# Minibinder design against a HutD family protein

The target was a HutD family protein from Betaproteobacteria.

Target sequence: MRLQDVPVMPWKNGGGTTQSLVCWPSPSDWVFRMSVARIDGDGPFSEFKGVDRWFAVLSGEGVVLQFPERRVEVGALDAAVQFSGDLPCQCSLINGPTVDFNLMVQGVSASMARIDRSPYVAKFKAQTTLAIFVVEEGGRVRMGAQNHELNANSLYWITLDHDVEIEFKDMHLLLIQMESSL

Starting binder: MGKLKSFDANVLGIDNRIEYAKDGEYWLFRSSVGPPPWGRIKLPDDATEEEVKAALRKEAEIFIDLVQNEN

Co-folded model of the target and the binder:
């Protein structure tokens, strides 16, 4: 899924836009959503009851996220921020608009890591839902005997049916892993 | 996967082209507003074609609302 092929939808409040990359398995009964947002002005984040959120800056000078008992500055090289969608969150731009990656999940455990070194090798267990967002500059992955070239600004995801080792080459990416909470 | 079908719908003032097919116990679908991968929903075994389309139109409405409130 290339970001450039995704419709840009403005928010109701006019403070930004969203390009939705995935909403699985359906909008009425989703387990996970991933999107890229452009934040054009200061304002609150929407609340999403029962949802766990991950937020990462892709470009721009960054934001300040203000929660009731937590304040976080997030820039384009920083780790993703996890927070509950139940919490009020006020977003302030540090210097100009940002482009940001969002992960929202419910009913599953998730993680998001920024990987900016090459090569990067990791093992993943069967039944993991793995997602990769390629941040600028395309690259390559090797999965067993298979090699794939990945496009910049693109999301790739799969639910694994067996354990796999993956080598990531020549890319900056967000690595997402999701497992059912049992 | 069954035969691929499609219809057009205006949902919350946004034109959608919805493609869908039956695959086992699920209806697979995608909309021009929300690109791949395919979504899936389960409907009653006796759902009519018009009931399927109505359900998919509702999915598109929920999607648009989710994205418009995502900030």
């Amino acid at each position: 899924m290339r970001l450039q092929d995704v419709p840009v939808m403005p928010w109701k409040n006019g403070g930004g836009t969203t390009q939705s990359l995935v909403c699985w398995p359906s909008p009425s009964d989703w387990v996970f959503r991933m999107s890229v947002a452009r934040i054009d002005g200061d304002g609150p984040f929407s609340e999403f009851k029962g949802v766990d959120r991950w937020f990462a800056v892709l470009s721009g000078e960054g934001v300040v996220l203000q929660f009731p008992e937590r304040r976080v500055e997030v820039g384009a090289l920083d780790a993703a921020v996890q927070f509950s969608g139940d919490l009020p969150c006020q977003c302030s731009l540090i210097n100009g608009p940002t482009v940001d990656f969002n992960l929202m999940v419910q009913g599953v455990s998730a993680s998001m890591a920024r990987i900016d070194r090459s090569p990067y090798v990791a093992k993943f267990k069967a039944q993991t839902t793995l997602a990769i967002f390629v941040v600028e500059e395309g690259g390559r992955v090797r999965m067993g005997a298979q090699n794939h070239e990945l496009n910049a600004n693109s999301l790739y995801w799969i639910t694994l049916d067996h354990d796999v080792e993956i080598e990531f080459k020549d890319m900056h990416l967000l690595l997402i892993q999701m497992e059912s909470s049992l | 996967m069954g035969k691929l079908k499609s219809f057009d719908a205006n949902v919350l003032g946004i034109d959608n082209r919805i493609e869908y097919a039956k695959d086992g116990e699920y209806w697979l679908f995608r909309s021009s507003v929300g690109p791949p991968p395919w979504g899936r929903i389960k409907l009653p075994d006796d759902a009519t074609e018009e009931e399927v389309k109505a359900a998919l139109r509702k999915e598109a409405e929920i999607f648009i609302d989710l994205v418009q409130n995502e900030n």

All structures and binding outcomes here were computed predictions, not laboratory measurements.

## Design 1

P36D+F63I+I64H+E70M changed a loop and the helical end of the binder. P36 had touched target M1, F63 target S20 and P27, and I64 target M9. E70 had a salt bridge to target R33, a hydrogen bond to S35 and contact with M104.

In this binder, the edits sharply reduced predicted binding, and the starting sequence remained the working design. M70 lay against target W11, N13 and P44 instead. Methionine cannot pair with arginine's charge, so the lost salt bridge was a plausible cause.

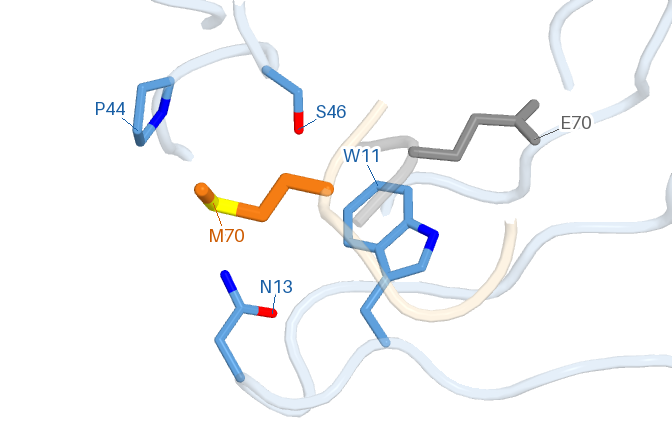
E70M near target W11, N13, P44 and S46, with the old binder laid onto the new pose, the old side chain gray, the new one orange and target residues blue. Dashes in these pictures mark polar contacts in a single prediction; the text counts only contacts that most of the models share.

## Design 2

G39S+R40Y altered a binder strand. G39 had grazed target P25, while R40 lay against target W24 and P25, bonding to the latter backbone to backbone.

My reading of the prediction was that the pair strengthened binding, and this became the working design. S39 reached target S26, and Y40 kept the backbone bond without the packing. Serine may have steadied the strand better than flexible glycine, though neither edit was tried alone.

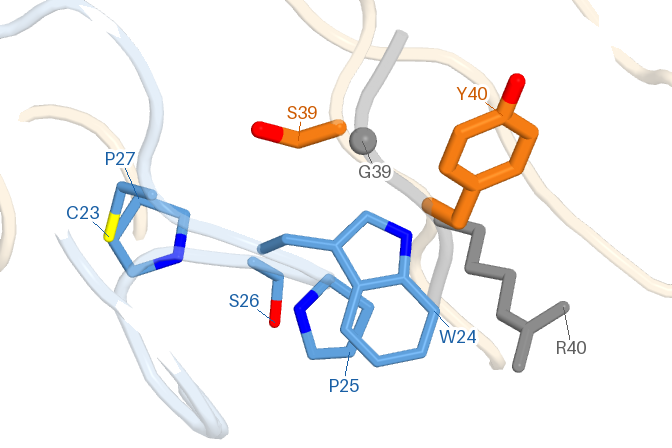
G39S and R40Y beside target C23 through P27.

## Design 3

P37D+W38F fell in the preceding binder loop, where P37 had touched target M1 and W38 had no consistent partner.

Had these edits been adopted, the target would have been held about equally tightly, by prediction, so the working design stood. D37 still touched target M1 and F38 remained unengaged, which probably explained the tolerance.

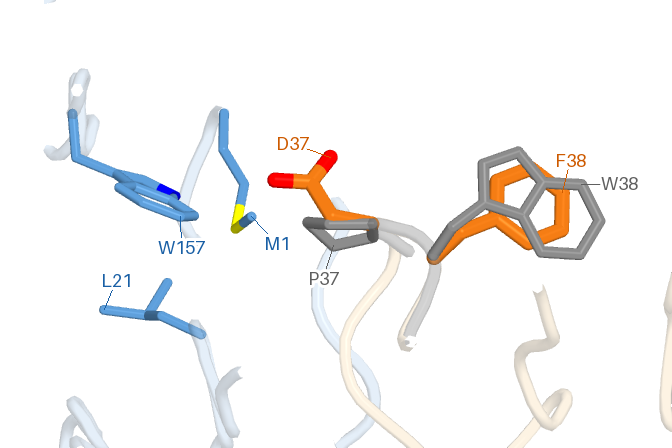
P37D and W38F near target M1, L21 and W157.

## Design 4

F29M+E59D replaced a strand residue resting on target P27 and a helix residue hydrogen-bonded to target S28.

Carrying these edits, the binder was predicted to bind worse than the working design, and they were dropped. D59 preserved the hydrogen bonds, but M29 had no lasting target contact. The missing aromatic ring, a good partner for proline, seemed the likelier cause.

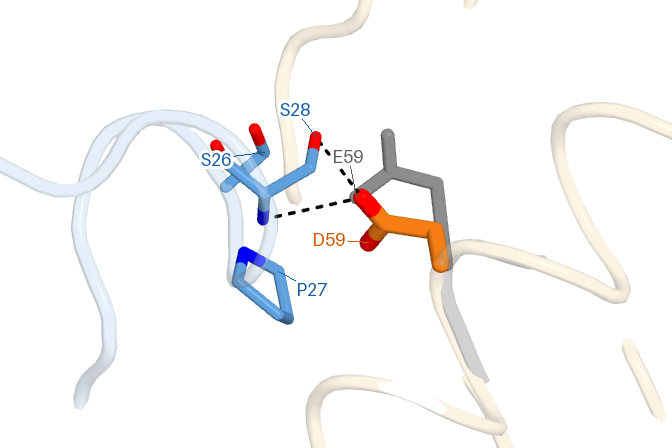
E59D beside target S26, P27 and S28.

## Design 5

G34L+E59R+I62V+E70K included two charge reversals. G34 had brushed target P7, E59 bonded to target S28, I62 covered target P27 and S28, and E70 paired with target R33.

The prediction flagged this set as probably far looser than the working design, and it was rejected. The binder could not be placed reliably, leaving no contacts to interpret. Repulsion between K70 and target R33 was one possible reason.

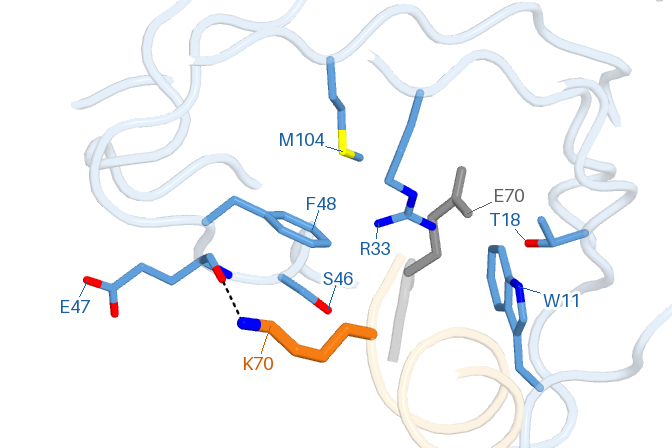
E70K with target W11, T18, R33, S46 and M104.

## Design 6

P36M+S39H+V67A+N71R spanned the interface. P36 had touched target M1, S39 target S26, and V67 target M9 and T18. The terminal N71 lay on target W11 and bonded to the P44 backbone.

With these edits, the modelled binder held the target much less firmly, and none was kept. Yet H39 bonded to the target C23 backbone, and R71 to backbone at target G15, G41, D42 and P44, while A67 retained only target M9. The contacts did not explain so large a loss.

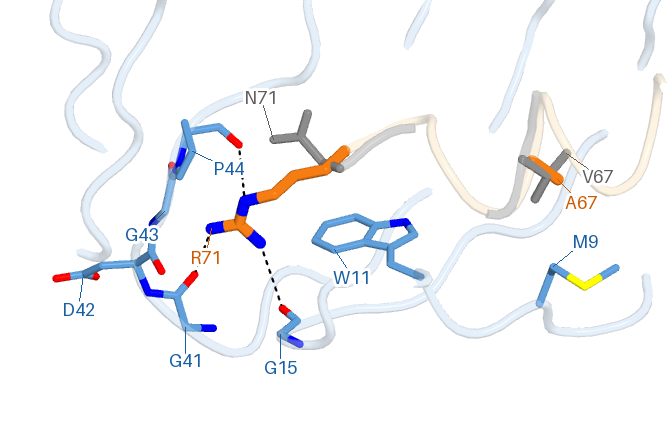
N71R and V67A near target M9, W11, G15 and G41 through P44.

## Design 7

G34Q+S39Q+I64V+V67Y enlarged three side chains and trimmed one. G34 had skimmed target P7, S39 met target S26, I64 touched target M9, and V67 sat on target M9 and T18.

In this binder, the edits greatly reduced computed binding and were discarded. Y67 hydrogen-bonded to target S20 and R33, but binder V33, P35 and P37 lost contact with target M9, V22 and M1, respectively. The added bulk may have displaced that loop.

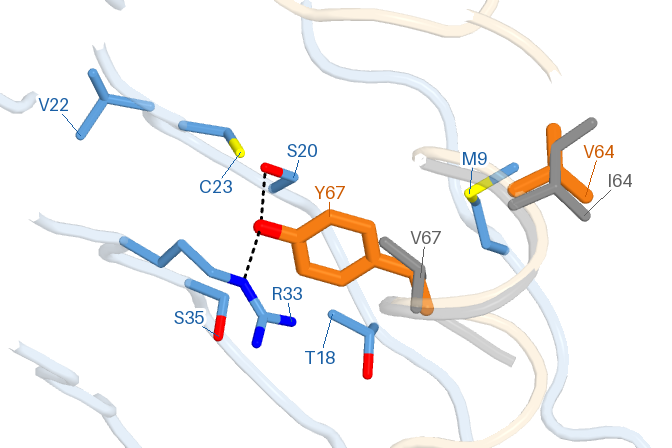
V67Y and I64V near target M9, T18, S20 and R33.

## Design 8

P35I+I62Y replaced a loop proline lying along target S20, L21 and V22, and a helix residue covering target P27 and S28.

My reading of the model was that the pair weakened binding, so the working design stayed. Y62 kept its position's partners, whereas I35 left the target strand for P27. Proline's rigid ring may have been needed to seat the loop.

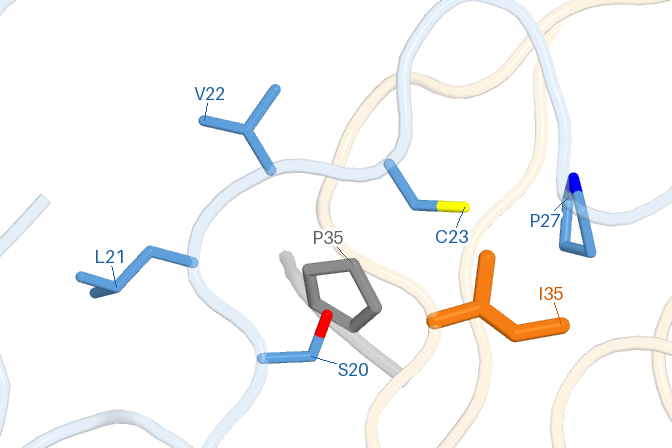
P35I beside target S20 through C23 and P27.

## Design 9

P36V+I62A+L66Q+V67A mainly altered the binder's helix. P36 had met target M1, I62 target P27 and S28, L66 target P27 and R33, and V67 target M9 and T18.

Had this set been adopted, the predicted hold on the target would have been weaker; it was set aside. Q66 traded packing on target P27 for a hydrogen bond to its backbone, and binder F29 lost that proline too. Thinner nonpolar cover there probably contributed.

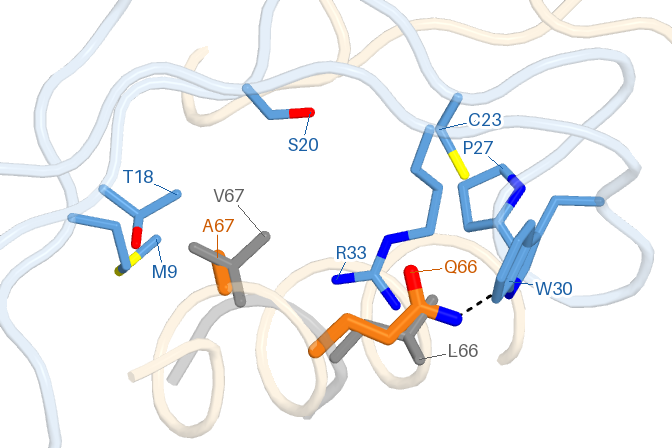
L66Q and V67A near target M9, T18, P27 and R33.

## Design 10

V33L+V67L+Q68R+E70Q changed three residues touching target M9, of which Q68 also bonded to the target K12 backbone, and the acid paired with target R33.

Carrying these edits, the binder was expected to bind far worse than the working design, which was retained. L33, L67 and R68 still reached target M9, but Q70 moved to target W11, N13, F45 and S46. Since glutamine resembles glutamate in shape, this suggested that the charge held position 70 in place.

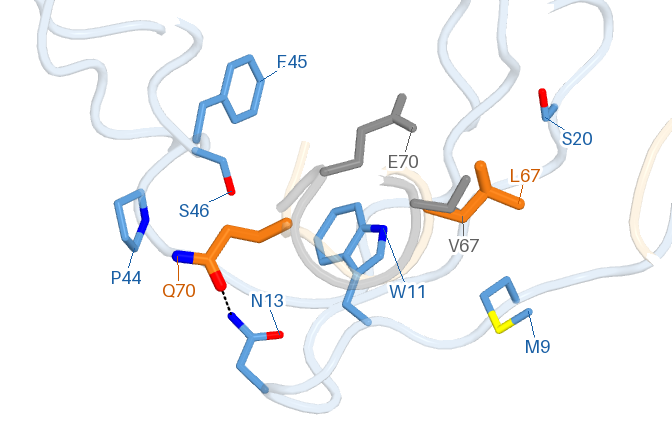
E70Q and V67L near target M9, W11, N13, S20 and S46.

## Design 11

S39V+Y40S+Q68Y+E70M combined strand and C-terminal edits. S39 had touched target S26, Y40 and Q68 made backbone bonds to target P25 and K12, and E70 engaged target T18, R33, S35 and M104.

The model flagged the combination as probably much looser than the working design, and it went no further. Both backbone bonds survived, but M70 again settled by target W11 and P44, and binder P35 left target S20 through V22. Losing these two anchors likely contributed.

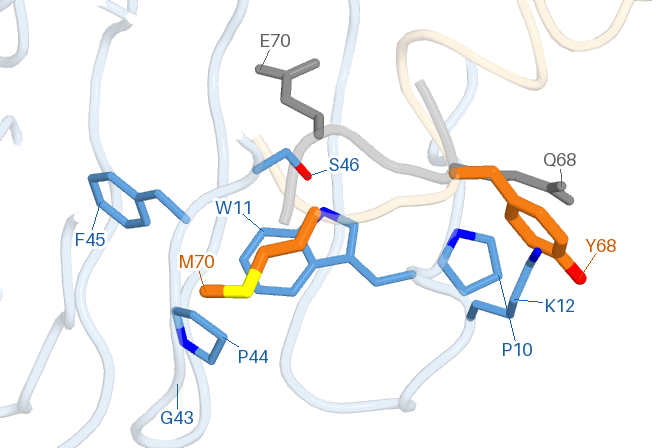
E70M and Q68Y near target P10 through K12 and G43 through S46.

## Design 12

P35F+Q68L replaced the proline on target S20 through V22 and the glutamine against target M9 and K12.

With this pair, the binder held the target far less firmly in the prediction, so neither edit was carried forward. L68 kept its backbone bond to target K12 but lost M9, and F35 found no stable partner. As with isoleucine, a larger hydrophobic residue apparently could not stand in for P35.

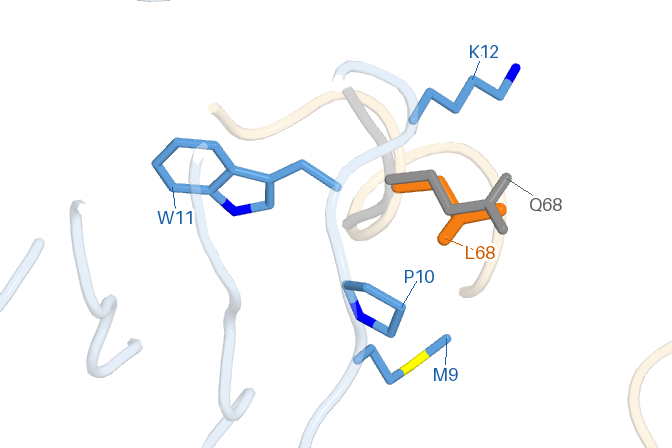
Q68L beside target M9 through K12.

## Design 13

P37R+E59Y+I62T+L66Y changed a loop residue touching target M1 and three helix residues gathered around target P27 and S28.

In this binder, the edits reduced predicted binding severely and were not adopted. No trustworthy arrangement of the complex emerged. Tyrosines may have crowded target P27 and S28, but no contacts were available to check this.

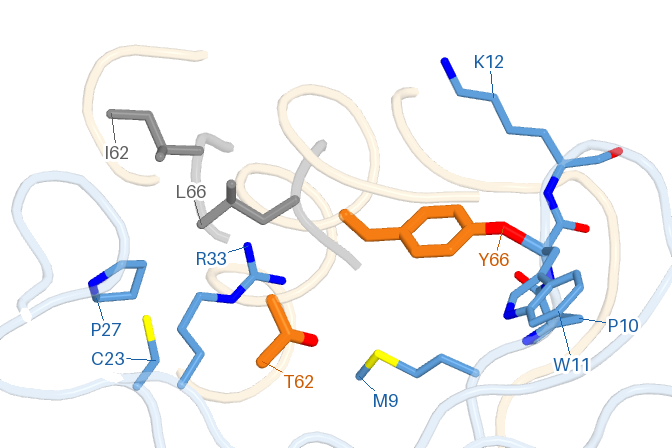
L66Y and I62T with target M9, K12, C23, P27 and R33.

## Design 14

P37K+F63M+I64E+N69K introduced three charges. P37 had touched target M1, F63 target S20 and P27, and I64 target M9, while the N69 backbone bonded to target S46.

My reading was that these edits weakened predicted binding, leaving the working design in place. K69 shifted its backbone bond to target W11, E64 disengaged, and the unedited E70 lost its salt bridge to target R33. Neighboring edits may thus have unseated that anchor indirectly.

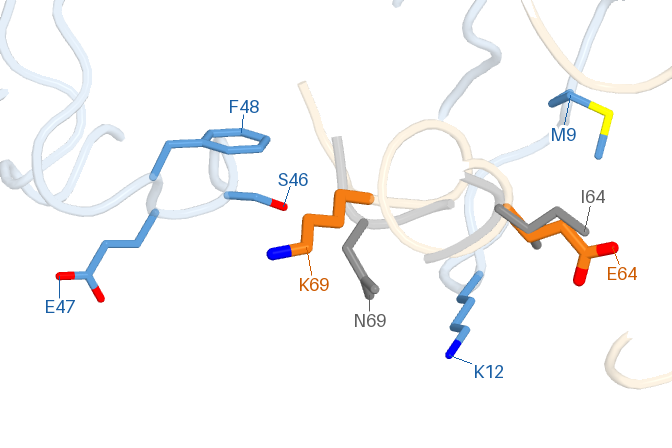
N69K and I64E near target M9, K12 and S46 through F48.

## Design 15

K3E+P37D+Y40R+V67A included a return to the original arginine. K3 had no regular target contact, P37 touched target M1, Y40 bonded to the target P25 backbone, and V67 rested on target M9 and T18.

Were this set adopted, the target was predicted to be held more tightly, and it became the working design. D37 accepted a hydrogen bond from target W157, R40 regained target W24, and A67 kept target M9; E3 touched nothing consistently. The added contacts may have helped, but no edit was isolated: P37D had appeared in a neutral design and V67A in weaker ones.

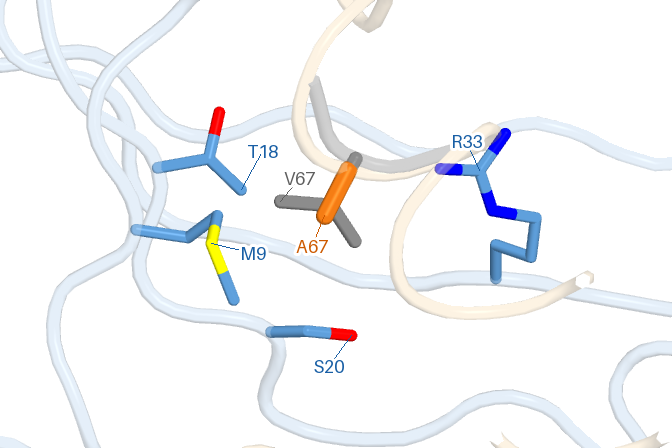
V67A near target M9, T18, S20 and R33.

## The resulting binder

Design 15 was the best overall, with a confidently modelled interface and far better predicted binding than the start. Its net edits were K3E+P37D+G39S+V67A.

Final binder: MGELKSFDANVLGIDNRIEYAKDGEYWLFRSSVGPPDWSRIKLPDDATEEEVKAALRKEAEIFIDLAQNEN

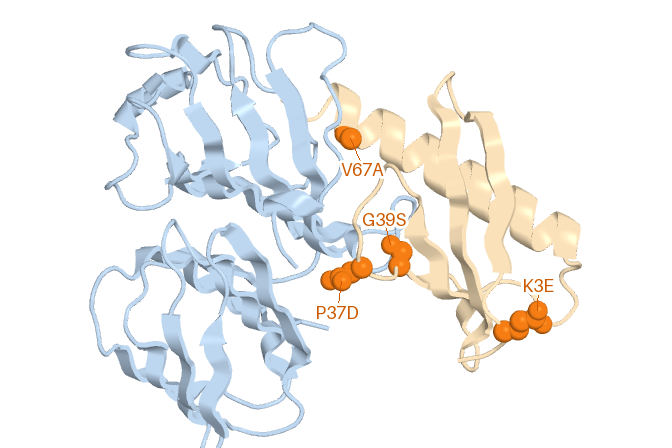
The final complex, with the target pale blue, the binder pale orange and side chains differing from the start as orange spheres.

## What the target wanted

The predictions favored glutamate at binder position 70, facing target R33 and S35, and proline at 35, along target S20 through V22. Every design replacing either fared worse, although always with other edits present. They also favored nonpolar cover for target P27 from binder F29, I62, F63 and L66, with E59 bonding to target S28.

Backbone bonds joined binder 40 to target P25, binder 68 to target K12, and binder 69 and 71 to target S46, while binder D65 paired with target K12. The best design had small residues at binder 39 and 67, aspartate at 37 beside target W157, and arginine at 40 against target W24.

The predictions argued against neutralizing or reversing binder E70, stripping the cover from target P27, and, more tentatively, adding bulk at binder 39 or 67. Extra hydrogen bonds from long side chains were no guarantee of better predicted binding.